Student: The target is phosphopantetheine adenylyltransferase: MLLFPIMRALFPGSFDPVTQGHKDILRRAALLFDEVVVCVMFNSNKTGRSPVTERLDRLCAAATDLSNVTVDSHTGGLLVDYCRRVGIDVVIRGVRGVADLDYEMPMARMNHELAGVETFFIAADPALAHISSTLVTTMSQQDPVPK

The starting design is a 94-residue minibinder: DDDDDEKARKLAKEFIKKGLEISRTSKSISEFFKKSEELVDEFNKKAEEEGVDNFKVYAQFYDDDDDDDDTATIILIIIIGGEPYILYAVYEAR

Co-folded model of the target and the binder:
């Protein structure tokens, strides 16, 4: 019997404001990882639309019934610096369709090269369930090595 | 139905953990692909044996050996109740 390590995932974003889509992704992530950190990423030199403390309060309220979720904030630094400091295994990204993946995959590769983290994509809108069939078909029809 | 969803999520959680372990512990691109393919087969078979009808996993393998063949990518697609989740896993050869 193999022992599996505790798997800690990061859900980063500006959360300005926190949306129902963010809450849906957070809840779905909490079901698949041992620990989830939802982290407000902000620049202390810029004024956002809402104070970071308000964003944190809304995230804490959304996570009240999610015992494996921790709420945090990170200012001024690179995402990968946070990942190294906290010990993040996986970065969670919401995607709305195939075009988002084209943008997100180079970023995922860069985050792996810089911090050794992998990326886990969650469809941001459950009403896009038809995208799941398209994604499977598209990826199954690609000619990957070694085919 | 709700019971099937919980079983599928448990399988997915284990699959994700093992997939991450493979990306971190493989010693070659060939080993990375082989172990990942074995993992996909193992979990689809496990879902069948346990009667979990709403769980399926797939892999797509990408080997970037145009330059110095030091990296490979696996896209692990996890379907739970018709919803896709994607683990994008990278291996760098030593």
């Amino acid at each position: 019997m193999l022992l599996f390590p505790i798997m800690r995932a990061l859900f980063p974003g500006s959360f300005d404001p926190v949306t129902q889509g963010h809450k849906d992704i957070l809840r779905r992530a909490a079901l698949l990882f041992d620990e989830v950190v939802v982290c407000v990423m902000f620049n202390s030199n810029k004024t956002g639309r809402s104070p970071v403390t308000e964003r944190l309060d809304r995230l804490c309220a959304a996570a009240t019934d999610l015992s494996n979720v921790t709420v945090d904030s990170h200012t001024g630094g690179l995402l990968v610096d946070y990942c190294r400091r906290v010990g993040i295994d996986v970065v969670i990204r919401g995607v709305r369709g195939v075009a988002d993946l084209d943008y997100e995959m180079p970023m995922a590769r860069m985050n792996h090269e810089l911090a050794g983290v992998e990326t886990f994509f969650i469809a941001a809108d459950p009403a896009l369930a038809h995208i799941s069939s398209t994604l499977v078909t598209t990826m199954s029809q690609q000619d990957p090595v070694p085919k | 139905d709700d019971d099937d969803d919980e079983k599928a999520r448990k399988l997915a959680k284990e699959f994700i953990k093992k997939g991450l372990e493979i990306s971190r512990t493989s010693k070659s691109i060939s080993e990375f692909f082989k172990k990942s393919e074995e993992l996909v087969d193992e979990f689809n078979k496990k879902a069948e044996e346990e009667g979990v009808d709403n769980f399926k996993v797939y892999a797509q393998f990408y080997d970037d050996d145009d330059d110095d063949d030091d990296t490979a990518t696996i896209i692990l697609i996890i379907i739970i109740g018709g919803e896709p989740y994607i683990l994008y896993a990278v291996y760098e050869a030593r």

What does the site look like?

Tutor: The binder's third strand pairs, backbone to backbone, with target T119 and F121. Its first helix covers a hydrophobic patch of target M7, L31, L32, F33 and F120, with the target's charged R28, D34, R109 and E118 also in the site. All structures and outcomes here are predictions, with no experimental measurements behind them.

Student: Do R9K and D64L together make the starting design a better binder?

Tutor: No, a worse one, as predicted. In the first helix, R9 lies against target L31 and L32, while lysine keeps only L31. On the first strand, leucine at 64 leans on target R109, which aspartate only grazed. Less coverage of the patch or a lost negative charge near R109 could be the cost. The start remains the current lead.

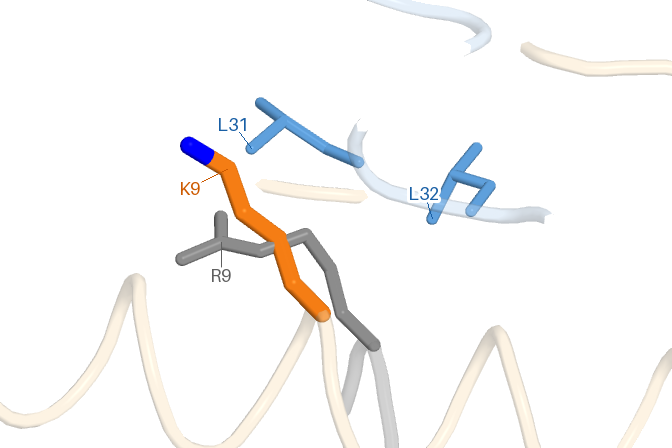
R9K beside target L31 and L32, with the old side chain gray, the new one orange and target residues blue. These views use one predicted model apiece and draw its polar contacts as dashes; only those that persist from model to model count as bonds in the text.

Student: Where does the design with K13S and E83A land relative to the current lead?

Tutor: On par, by prediction. Helix residue K13 touches target L32 and F33 and forms a salt bridge with D34; serine instead hydrogen-bonds to the L32 backbone. On the third strand, E83A gives up a salt bridge to target R28. New contacts elsewhere, including binder I80 with target L32, may compensate. Neither swap is kept.

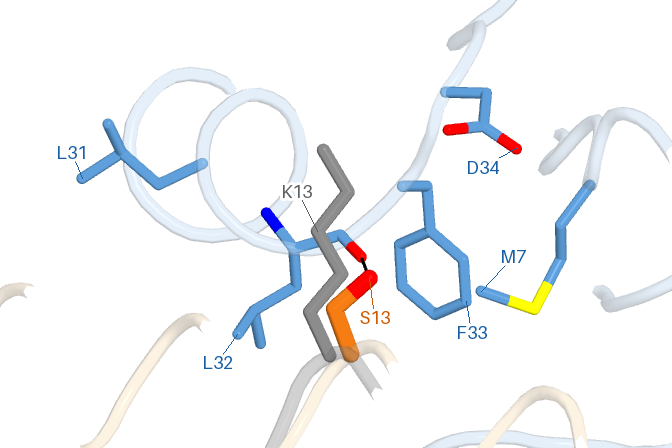
K13S with target M7, L31, L32, F33 and D34.

Student: After A12E and E92A, does binding go down?

Tutor: Yes, predicted binding falls sharply. Helix residue A12 sits just within reach of target L32, and third-strand E92 rests against target H112, near the like-charged E113. The variant cannot be placed reliably, so its contacts are unknown. A charge beside the hydrophobic patch is a plausible cause, but the swaps aren't separated.

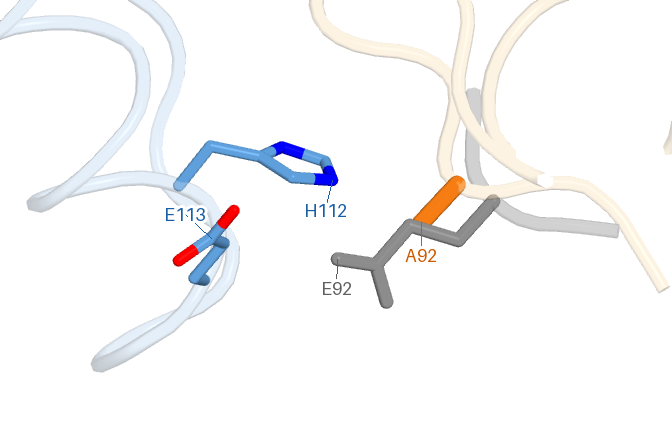
E92A laid onto the earlier design's pose, with target H112 and E113.

Student: Is binding lower or higher after L20Q and L87T?

Tutor: Much lower in the predictions. Helix residue L20 nestles among target M7, V90 and E118, and third-strand L87 meets target F120. No trustworthy arrangement emerges for the variant. Making both leucines polar probably undermines this hydrophobic surface.

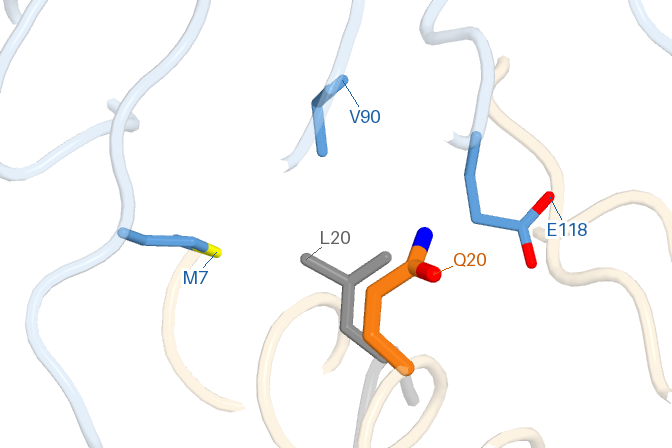
L20Q laid onto the earlier design's pose, with target M7, V90 and E118.

Student: Is R9Y an upgrade?

Tutor: Yes, a predicted upgrade. Tyrosine touches the same target L31 and L32 as arginine, and binder I16 now reaches L32 too. An aromatic ring likely suits two leucines better than a charged, flexible chain does. R9Y is carried forward in the current lead.

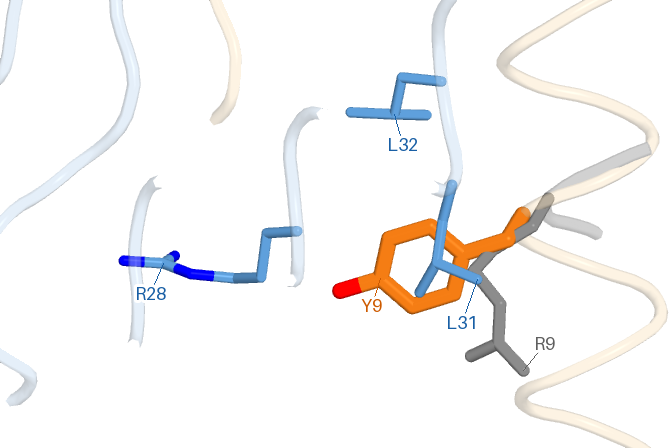
R9Y with target R28, L31 and L32.

Student: Does T73E make it a better binder?

Tutor: No, it is predicted to be about the same. On the second strand, threonine's hydrogen bond to target R109 becomes a salt bridge. The cost of drawing water away from the charges may cancel their attraction. T73 stays.

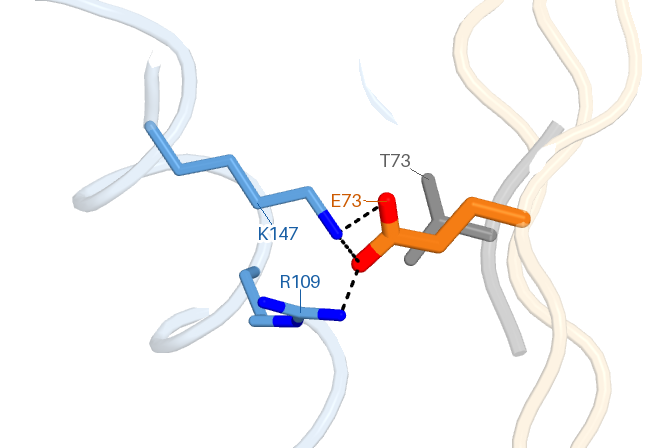
T73E with target R109 and K147.

Student: Where does L87W land relative to the current lead?

Tutor: Far below it, as modelled. Tryptophan keeps leucine's contact with target F120 and adds a hydrogen bond to target E118, and further contacts appear elsewhere. Those gains don't explain the drop. Perhaps the bulky ring fits poorly in the middle of the paired strand.

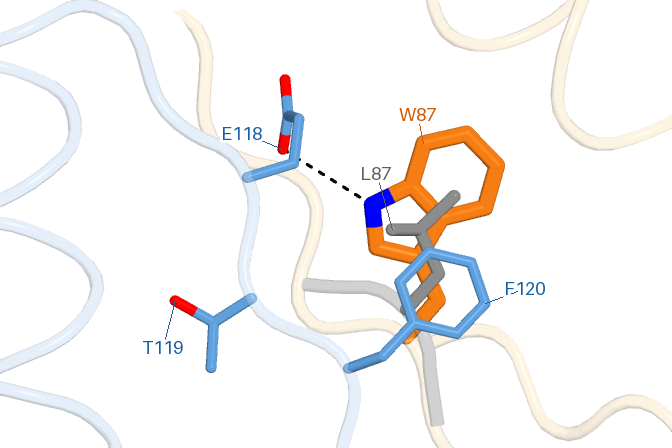
L87W with target E118, T119 and F120.

Student: Does binding go down after Y9L and L20P?

Tutor: Yes, it is expected to drop steeply. Leucine at 9 holds target L31 but loses L32. Proline at 20 only brushes target M7 and leaves target V90 and E118, while binder R24 loses its salt bridge to target D89. Proline also tends to disrupt helices, though either swap could contribute.

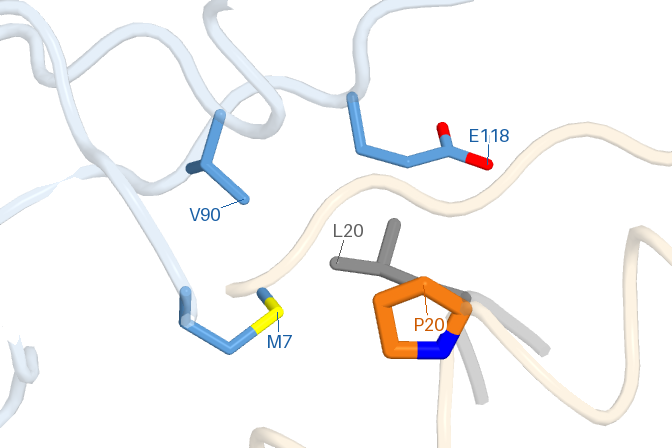
L20P with target M7, V90 and E118.

Student: Is binding lower or higher after D2E?

Tutor: Neither; computed binding is essentially the same. At the start of the first helix, neither acid makes a lasting contact with the target. Contacts appear elsewhere without evident benefit, and D2 stays.

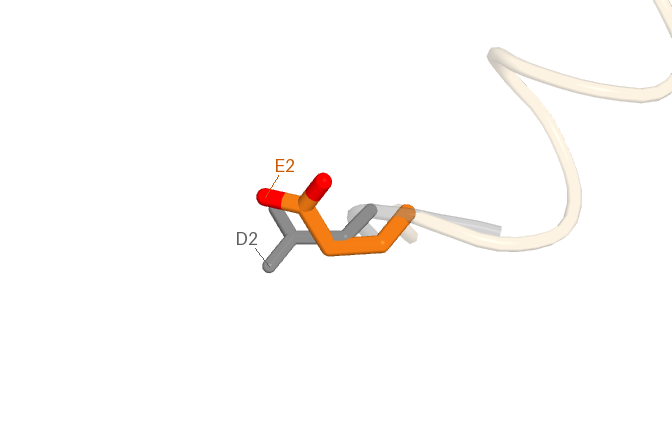
D2E, with no target residue close enough to be drawn.

Student: Is L20Q with I86L an upgrade?

Tutor: No, a large predicted downgrade. In the current lead, L20 fills the space by target M7 and V90, and third-strand I86 meets target F121 through both side chain and backbone. The variant has no dependable placement. Both designs containing L20Q fare this way, which casts suspicion on it without isolating it.

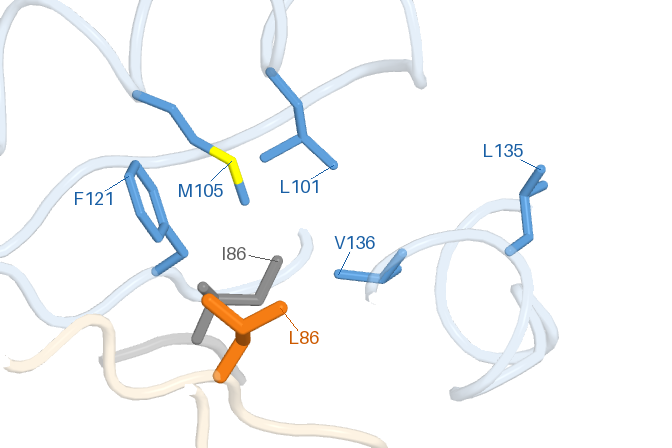
I86L laid onto no particular contact list, with target L101, M105, F121, L135 and V136 drawn.

Student: Where does the design with P84V and Y85S land?

Tutor: Level with the current lead, by prediction. On the third strand, P84 touches target A123 and S132. Valine, which has the backbone NH that proline lacks, pairs with the A123 backbone, hydrogen-bonds to target R28 and reaches P126 and A129. Serine at 85 keeps target F120 and I122 but loses tyrosine's hold on R28 and L32. Gains and losses may offset each other, and neither swap is kept.

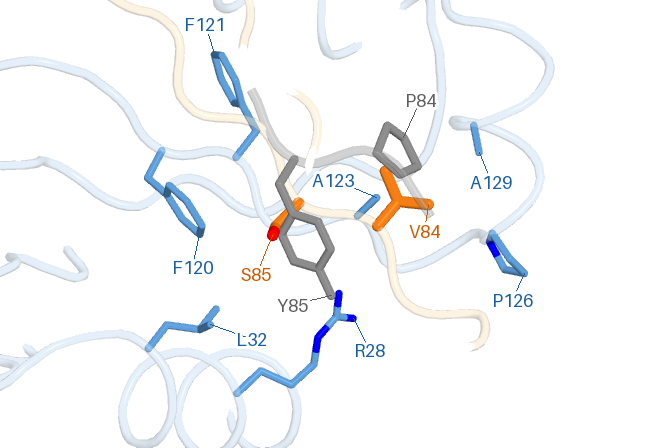
P84V and Y85S with target R28, L32, F120, F121, A123, P126 and A129.

Student: After Y88L and A89V, does binding go down?

Tutor: No, predicted binding goes up instead. On the third strand, Y88 lies against target M105, A108 and R109. Leucine settles against M105 and F121, preserving the backbone bond to target T119, and binder V90 takes up contact with R109. Position 89 only skims target E118 either way. Leucine may fit better, and valine may steady the strand, but neither gets sole credit. Both join the current lead.

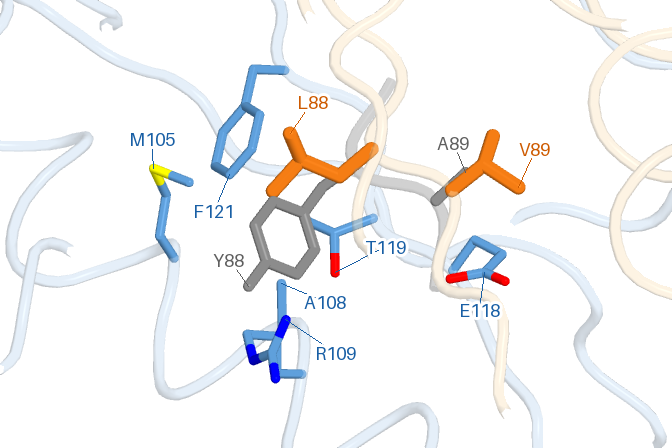
Y88L and A89V with target M105, A108, R109, E118, T119 and F121.

Student: Do A12T and L87W make it a better binder?

Tutor: No, a far worse one in the predictions. Threonine at 12 meets target L32 more fully than alanine, and tryptophan still touches target F120. However, binder I16 loses target L32, binder L88 loses target F121, and binder V90 loses target R109. Given its result alone, L87W is the likelier cause.

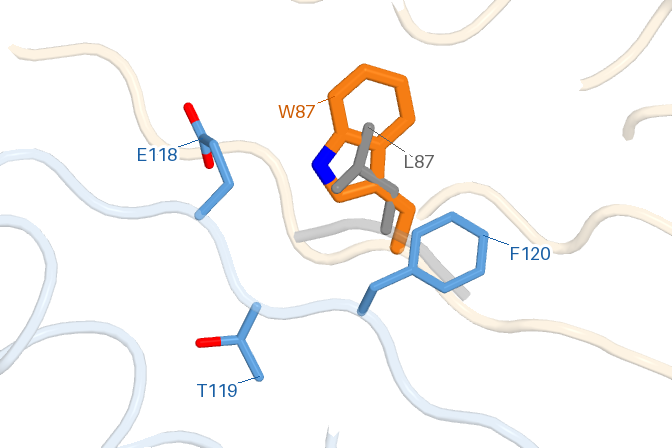
L87W beside target E118, T119 and F120.

Student: Is binding lower or higher after I86F?

Tutor: Neither; modelled binding holds about steady. Like isoleucine, phenylalanine touches target L101 and F121 and keeps the backbone bond to F121. This spot seems to accept a larger hydrophobic group without rewarding it, and I86 stays.

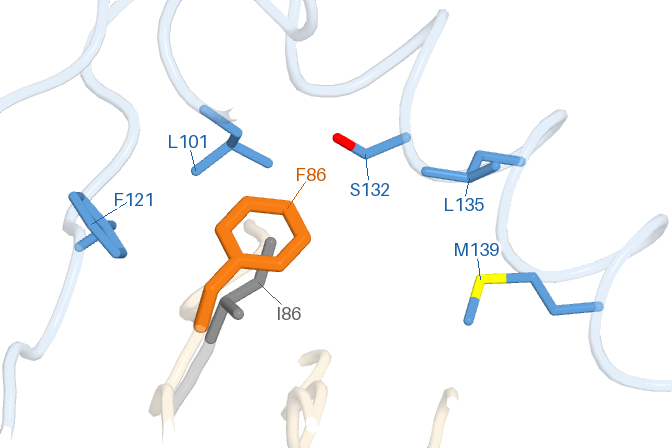
I86F with target L101, F121, S132, L135 and M139.

Student: Is L87W with Y91H an upgrade?

Tutor: No, it is predicted to be a severe downgrade. Third-strand position 91 has no persistent target contact with either side chain. Tryptophan at 87 stays on target F120, but binder L88 again loses target F121, suggesting that the ring disturbs its neighbour.

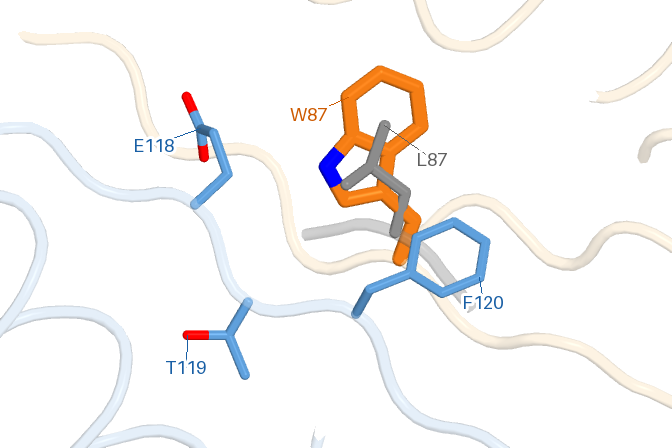
L87W near target E118, T119 and F120.

Student: Which design is best overall?

Tutor: The one carrying R9Y, Y88L and A89V, which has a confidently modelled interface and is predicted to bind better than the start: DDDDDEKAYKLAKEFIKKGLEISRTSKSISEFFKKSEELVDEFNKKAEEEGVDNFKVYAQFYDDDDDDDDTATIILIIIIGGEPYILLVVYEAR

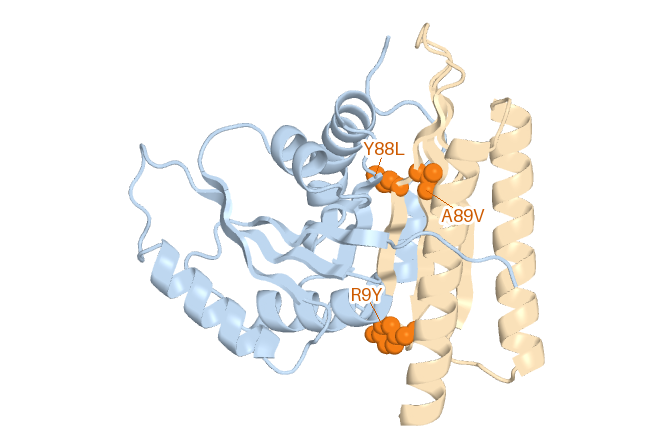
The final complex, with the target pale blue, the binder pale orange and side chains that differ from the start as orange spheres.

Student: What does this target want from a binder?

Tutor: The predictions favor a strand paired with target T119 and F121 and lined with hydrophobic side chains: isoleucine or phenylalanine at 86, leucine at 87 against target F120, and leucine at 88 together with valine at 89. On the binder's helix, they favor tyrosine at 9 over target L31 and L32, with I16 and L20 covering the patch around target M7.

Designs that add or remove salt bridges at binder positions 13, 73 and 83 come out about even. The clearest thing to avoid is tryptophan at 87. Glutamine or proline at 20, threonine at 87 and glutamate at 12 also look unfavorable, though each appears only alongside another swap.